The target is an LSM domain-containing protein from Lentilactobacillus: MTTTSSQFISVLMKAFLHKQMVSVELTDSHLSGSVIGIRDSQLFLQTLDKQITKIPLDQIKSAKVL

The starting antibody Fv, with heavy (HC) and light (LC) chains each numbered sequentially: VH: QVQLVESGGNVVQPGRSLRLSCTASGFTFSNYVMHWVRQAPDKGLEWVAIISQDSLFEFYADSVKGRFTISRDNSKDTLYLQMNSLRAEDTAVYYCAKGRDGDDDVLVIDVWGQGTTVTVSS VL: DIQMTQSPSTLSASVGDRVTITCRASQSIDDYLAWYQQKPGKAPKLLIYKASNLASGVPSRFSGSGSGTEFTLTISGLQPDDFATYYCQQYYGSFTFGQGTKVEIK

Predicted structure:
Amino acid sequence: MTTTSSQFISVLMKAFLHKQMVSVELTDSHLSGSVIGIRDSQLFLQTLDKQITKIPLDQIKSAKVL
Amino acid sequence: QVQLVESGGNVVQPGRSLRLSCTASGFTFSNYVMHWVRQAPDKGLEWVAIISQDSLFEFYADSVKGRFTISRDNSKDTLYLQMNSLRAEDTAVYYCAKGRDGDDDVLVIDVWGQGTTVTVSS
Amino acid sequence: DIQMTQSPSTLSASVGDRVTITCRASQSIDDYLAWYQQKPGKAPKLLIYKASNLASGVPSRFSGSGSGTEFTLTISGLQPDDFATYYCQQYYGSFTFGQGTKVEIK
Repeated sequence: MTTTSSQFISVLMKAFLHKQMVSVELTDSHLSGSVIGIRDSQLFLQTLDKQITKIPLDQIKSAKVL
Repeated sequence: QVQLVESGGNVVQPGRSLRLSCTASGFTFSNYVMHWVRQAPDKGLEWVAIISQDSLFEFYADSVKGRFTISRDNSKDTLYLQMNSLRAEDTAVYYCAKGRDGDDDVLVIDVWGQGTTVTVSS
Repeated sequence: DIQMTQSPSTLSASVGDRVTITCRASQSIDDYLAWYQQKPGKAPKLLIYKASNLASGVPSRFSGSGSGTEFTLTISGLQPDDFATYYCQQYYGSFTFGQGTKVEIK
């Protein structure tokens, strides 16, 4: 069964445009950070340690603005 | 006056590529998110893609993912759509569309171009 | 995928009528819904954003309401200029359009 990631794209884009932090839920974890962009179906998230993590959109279960 | 003018529509065979352009005038192009929307003959509207002001946020409809690429050149006030591996179902009028002003509504389309026609047939 | 279903697909009406078009979302989209008007051979025009906000220059006979999954566009006192096709669009998750409602002269 295919789960679509489109249900939270507006949350991510609005957070990107307004420079807000987000929390994204993955299968076994959560990541928090600033949305740096979305390209090639991947979320580019800058975590508090300033590392940029690339997360495939289809691995994200939910997203919320912090 | 805000104006969007699309160009580059053509008749092409399946499997070929085509690049659409959209020239903006009458507003500060770099301040706005931009969209592509298409409409097949005698059919409804289908959203295709969005790009952020700085090109760091791109998102596509499932029907075009992996085949189409949205881009922009803010120094030329121009939006692009690169369409690869074209299929008959991509036949449509393609509209360039501008996002709205305001914090809460930047994703809402407020101005559309007149469209450019792409026909994909043998 | 957030699917948008409009009803009716076509309606016939006379000048002066009150017309109501419904749009249903497959999941809650809060109030992130826009309405557009399109005349044959022309580009669409924004009517309503955020479910109920009238866009600049749109006549006050147009109004929108709803939140969650069910939305309506109402035209009070239909005018000759209003015979067109109307589309809803959600912008909550992505940017899906409804299939359209054609308003025709009775």

All structures and binding effects here are computed estimates that still await experimental testing.

Problem: Is swapping LC glycine 93 to lysine harmful or helpful?

Solution: Harmful, by prediction. In CDR-L3, glycine only grazes target residues Ser6 through Ser10, while lysine rests against target Gln7 and makes backbone hydrogen bonds to Ser10. These added contacts do not explain the setback, and the starting design remains the template.

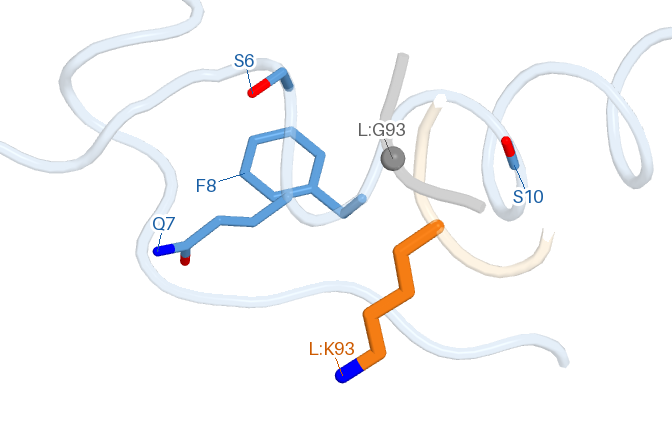
LC glycine 93 to lysine near target Ser6, Gln7, Phe8 and Ser10, with the old residue gray, the new orange and the target blue. Only one of the repeated predictions is pictured each time, with dashes for its possible hydrogen bonds; the discussion ignores those that don't recur across predictions.

Problem: Is HC phenylalanine 57 to tyrosine worth making?

Solution: Probably not; binding is predicted to fall sharply. This CDR-H2 ring sits among target Ile9, Leu12, Met13, Phe16 and Ile38. A hydroxyl may be unwelcome in such an oily patch, but the candidate cannot be placed reliably, so its contacts are unknown.

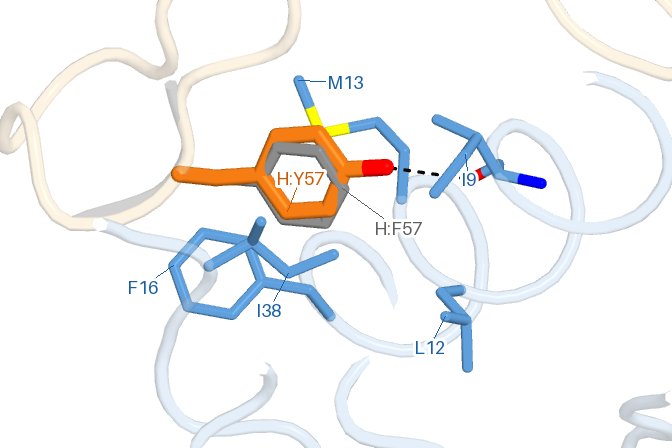
HC phenylalanine 57 to tyrosine, with target Ile9, Leu12, Met13, Phe16 and Ile38.

Problem: Does LC tyrosine 92 to glycine reduce affinity for the target?

Solution: No, it raises the predicted affinity. Neither residue makes much contact from this CDR-L3 position, but neighboring LC Gly93 gains a backbone hydrogen bond to target Ser10, and HC Val33 reaches target Leu17. Shedding the ring may let the loop settle against the target helix. This candidate becomes the template.

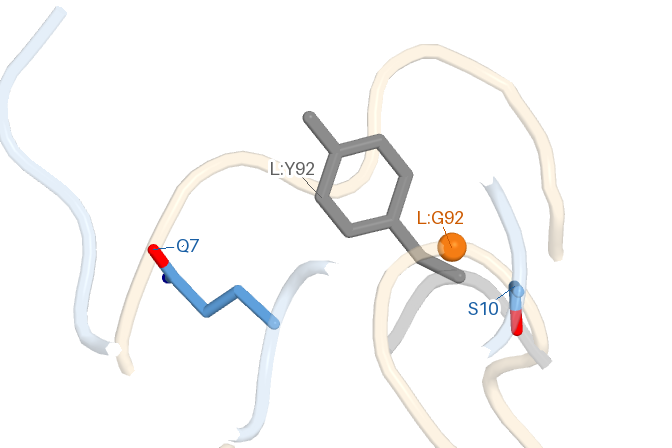
LC tyrosine 92 to glycine beside target Gln7 and Ser10.

Problem: Tighter or looser binding after HC phenylalanine 59 to leucine and HC valine 106 to isoleucine?

Solution: Much looser, as modelled. In CDR-H2, position 59 keeps target Ile9 but loses target Leu57, while in CDR-H3, position 106 touches target Leu17 either way. HC Phe57 also loses target Leu12 and Val35. Thinner hydrophobic packing is a plausible cause, though this candidate cannot separate the swaps.

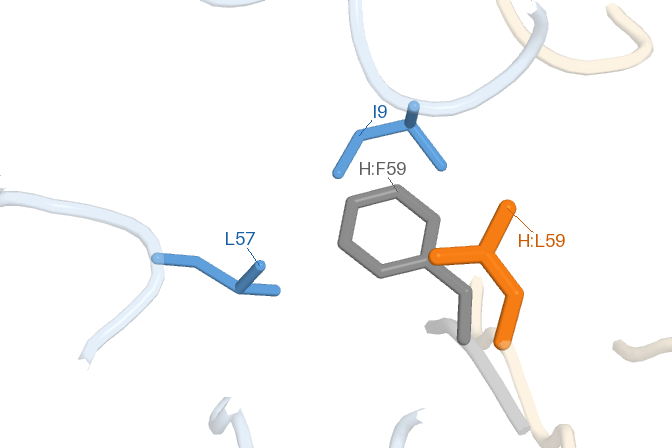
HC phenylalanine 59 to leucine, with target Ile9 and Leu57.

Problem: Will HC valine 33 to alanine let the binder engage the target more strongly?

Solution: No, it is expected to engage less strongly. Valine in CDR-H1 lies against target Met13 and Leu17, whereas alanine only brushes Met13. A lone methyl group seems too short to cover these nonpolar helix residues, so valine stays.

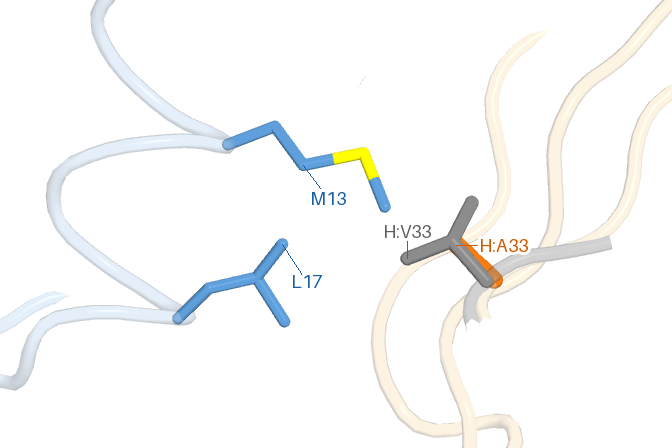
HC valine 33 to alanine facing target Met13 and Leu17.

Problem: Is LC glycine 92 to glutamate harmful or helpful?

Solution: Very harmful, the prediction says. Glutamate makes a backbone hydrogen bond to target Ser10, which glycine scarcely contacts, but LC Gly93 and Ser94 each lose one to that same serine. A side chain here may disturb how the rest of CDR-L3 lies.

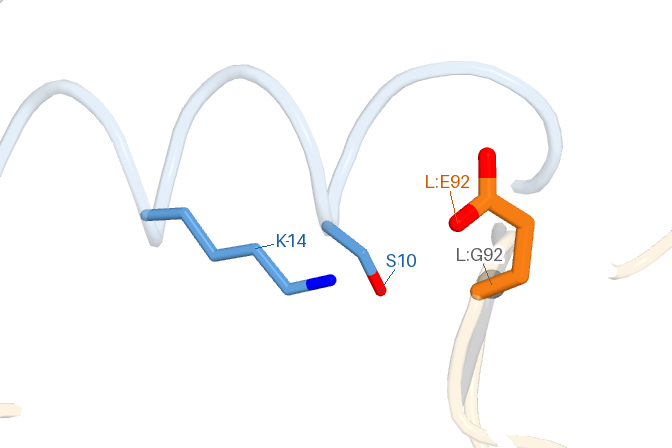
LC glycine 92 to glutamate, with target Ser10 and Lys14.

Problem: What about LC tyrosine 32 to asparagine: is it worth it?

Solution: Probably, yes. A gain in binding is predicted. The CDR-L1 tyrosine leans on target Lys14, whereas asparagine hydrogen-bonds to it, perhaps a better match for a charged amine. LC Ser94 also gains a hydrogen bond to the backbone of target Ser6. The swap joins the template.

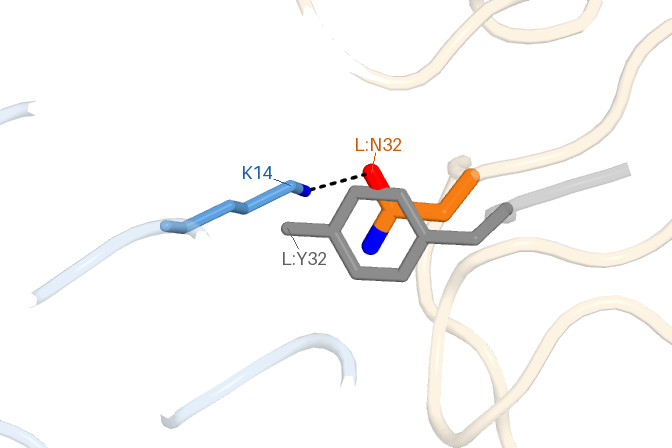
LC tyrosine 32 to asparagine next to target Lys14.

Problem: Does HC aspartate 54 to proline reduce the binder's affinity?

Solution: Yes, computed affinity drops steeply. Both residues merely skim target Phe16, so the contacts offer no explanation. Proline restricts the backbone and lacks an amide hydrogen, which may strain CDR-H2.

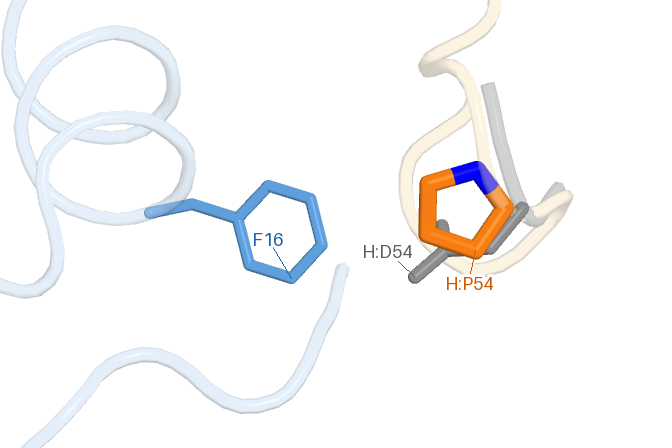
HC aspartate 54 to proline near target Phe16.

Problem: Tighter or looser after HC valine 106 to glutamate together with LC glycine 93 to lysine?

Solution: Tighter, by prediction. HC Glu106 keeps valine's contact with target Leu17 and adds packing and a hydrogen bond with target His18. LC Lys93 retains the backbone bonds to target Ile9 and Ser10 and reaches Gln7, although LC Asn32 loses its bond to target Lys14. Lysine alone fares worse on the starting design, but the template has since changed, so neither swap can claim the credit. Both are carried forward.

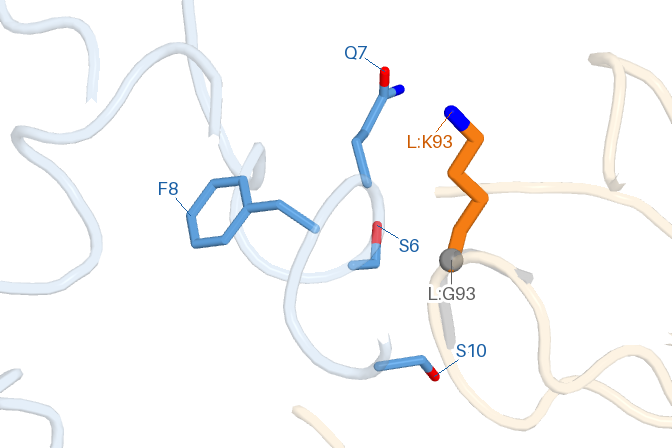
LC glycine 93 to lysine, with target Ser6, Gln7, Phe8 and Ser10.

Problem: Will HC valine 33 to isoleucine plus HC isoleucine 50 to phenylalanine make the binder engage more strongly?

Solution: No, far less strongly in the model. Position 33 still meets target Met13 and Leu17, and position 50, in CDR-H2, still meets Met13. No lost contact accounts for the fall; two enlarged side chains may crowd the same methionine.

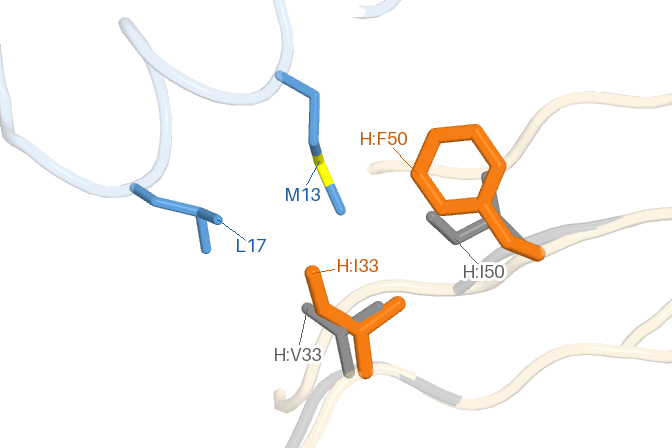
HC valine 33 to isoleucine and HC isoleucine 50 to phenylalanine around target Met13 and Leu17.

Problem: Is LC serine 94 to glycine harmful or helpful?

Solution: Neither, apparently: predicted binding is about the same. This CDR-L3 serine hydrogen-bonds to the backbone of target Ser6. Glycine does so through its own backbone and keeps the bond to target Ser10, which may make the side chain dispensable. The template keeps serine.

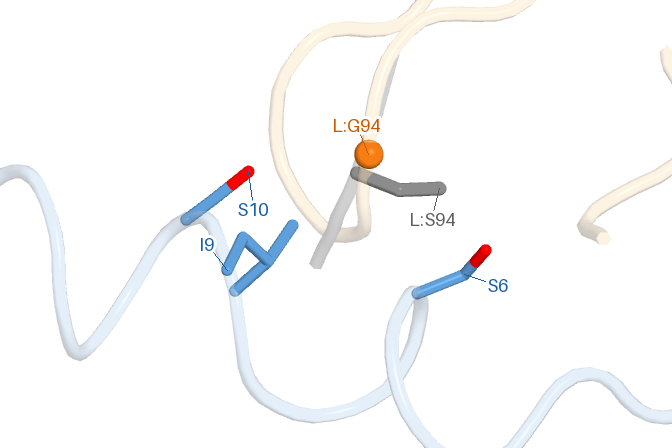
LC serine 94 to glycine beside target Ser6, Ile9 and Ser10.

Problem: Would LC serine 94 to histidine be worth it?

Solution: Not for binding; no real change is expected. Histidine trades the contacts with target Ser6 for a hydrogen bond to the Ser5 backbone and packing against Gln7 and Ile9. The backbone bond to target Ser10 persists. Gains and losses seem to cancel, and the template stands.

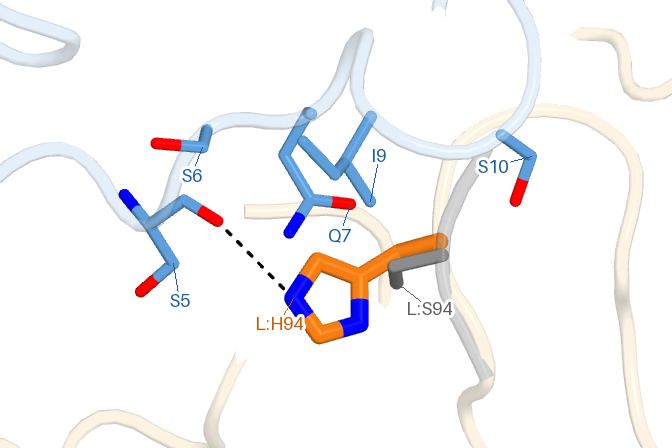
LC serine 94 to histidine, with target Ser5, Ser6, Gln7, Ile9 and Ser10.

Problem: Does HC phenylalanine 57 to leucine reduce affinity?

Solution: Yes, it lowers the predicted affinity. Leucine holds on to target Met13, Phe16, Val35 and Ile38 and adds Gly37, but gives up Ile9 and Leu12. Being hydrophobic appears insufficient without the ring's reach across both helix and strand.

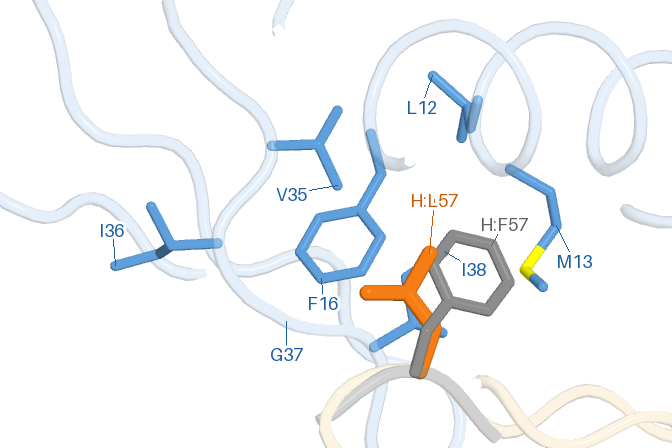
HC phenylalanine 57 to leucine among target Leu12, Met13, Phe16, Val35, Gly37 and Ile38.

Problem: Tighter or looser after HC phenylalanine 59 to aspartate with LC glycine 92 to aspartate?

Solution: Looser, as computed. HC Asp59 keeps target Ile9 but loses target Ser5 and Leu57, while LC Asp92, like glycine, hardly meets target Ser10 and Val11. A charge beside nonpolar residues could be costly, as could a less flexible CDR-L3, and their shares are unknown.

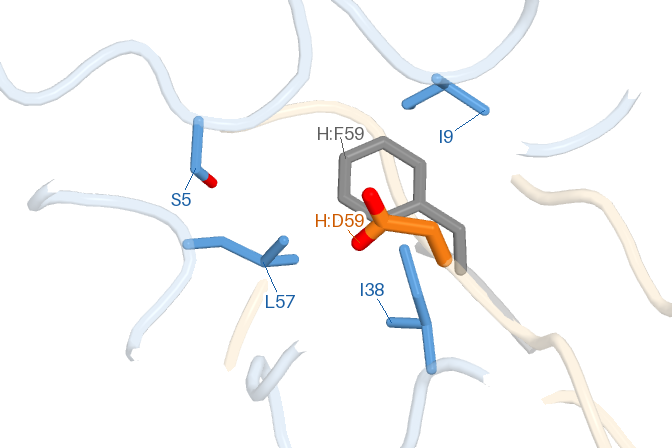
HC phenylalanine 59 to aspartate, with target Ser5, Ile9, Ile38 and Leu57.

Problem: Will HC phenylalanine 57 to leucine with HC aspartate 103 to threonine strengthen engagement?

Solution: No, weaker engagement is predicted. Leucine again lets go of target Ile9 and Leu12. In CDR-H3, threonine preserves aspartate's backbone hydrogen bond to target His18 but not its packing there. Since leucine alone is also a setback, threonine need not be to blame.

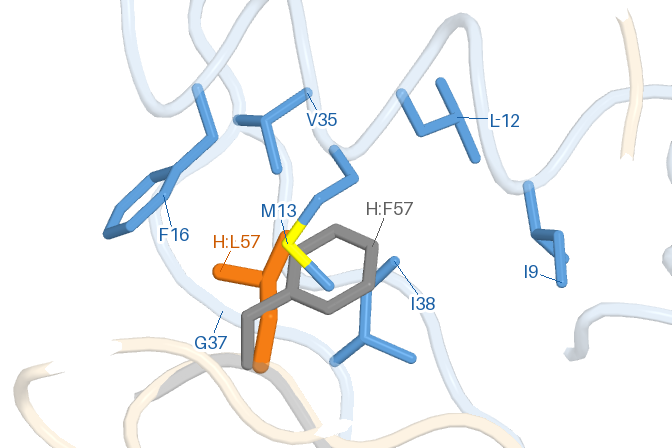
HC phenylalanine 57 to leucine, with target Ile9, Leu12, Met13, Phe16, Val35 and Ile38.

Problem: Is LC glycine 92 to aspartate combined with LC lysine 93 to glycine harmful or helpful?

Solution: Very harmful to modelled binding. Position 92 stays at the fringe of the interface, while position 93 loses its packing on target Gln7 and its backbone bonds to Ile9 and Ser10. LC Ser94 also loses hydrogen bonds to target Ser6 and Ser10. Together, the swaps may shift the loop away from the helix.

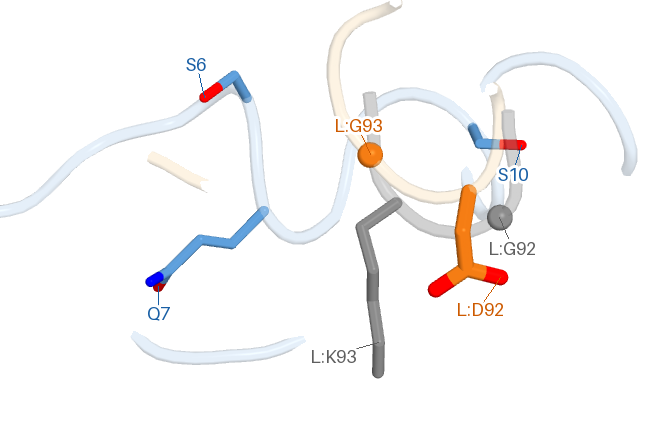
LC glycine 92 to aspartate and LC lysine 93 to glycine near target Ser6, Gln7 and Ser10.

Problem: Is HC phenylalanine 59 to leucine worth making on its own?

Solution: Probably not; a large fall in binding is predicted. Leucine keeps target Ile9 and picks up Ile38, but loses target Ser5 and Leu57. HC Phe57 also slips off target Ile9, and LC Lys93 loses a hydrogen bond to target Ser10. The ring may help seat both loops, and its removal could suffice to explain the earlier result with HC Ile106.

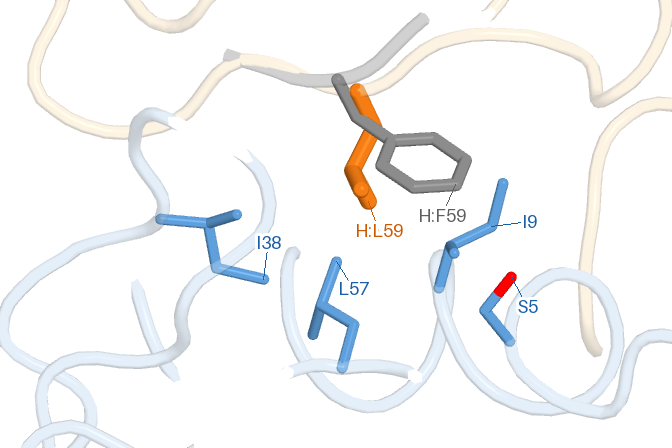
HC phenylalanine 59 to leucine beside target Ser5, Ile9, Ile38 and Leu57.

The best design carries LC tyrosine 32 to asparagine, LC tyrosine 92 to glycine, LC glycine 93 to lysine and HC valine 106 to glutamate. It is predicted to bind far better than the start, with a confidently modelled interface.

Its sequence is: VH: QVQLVESGGNVVQPGRSLRLSCTASGFTFSNYVMHWVRQAPDKGLEWVAIISQDSLFEFYADSVKGRFTISRDNSKDTLYLQMNSLRAEDTAVYYCAKGRDGDDDELVIDVWGQGTTVTVSS VL: DIQMTQSPSTLSASVGDRVTITCRASQSIDDNLAWYQQKPGKAPKLLIYKASNLASGVPSRFSGSGSGTEFTLTISGLQPDDFATYYCQQYGKSFTFGQGTKVEIK

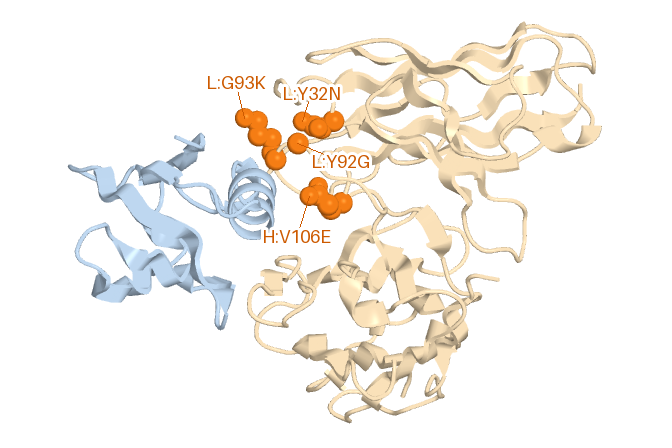
The whole final complex, with the target pale blue, the binder pale orange and side chains that differ from the start as orange spheres.

Against this target, the predictions favor a hydrophobic center built on two phenylalanines. HC Phe57 spans target Ile9, Leu12, Met13, Phe16, Val35 and Ile38, and HC Phe59 covers target Ser5, Ile9 and Leu57. Alongside, the backbones of HC Leu56 and Glu58 hydrogen-bond to target Ile38, and the medium-sized aliphatic HC Val33 and Ile50 meet target Met13.

Around that center, they favor glycine at LC 92, with neighboring backbone groups bonding to target Ser10, and the small polar asparagine over tyrosine at LC 32, although its bond to target Lys14 does not persist. HC Glu106 and LC Lys93, reaching target His18 and Gln7 respectively, are supported only as a pair. LC 94 tolerates serine, glycine or histidine.

The predictions argue against replacing either phenylalanine, shrinking HC 33, enlarging HC 33 and 50 together, placing proline at HC 54, or putting an acidic side chain at LC 92.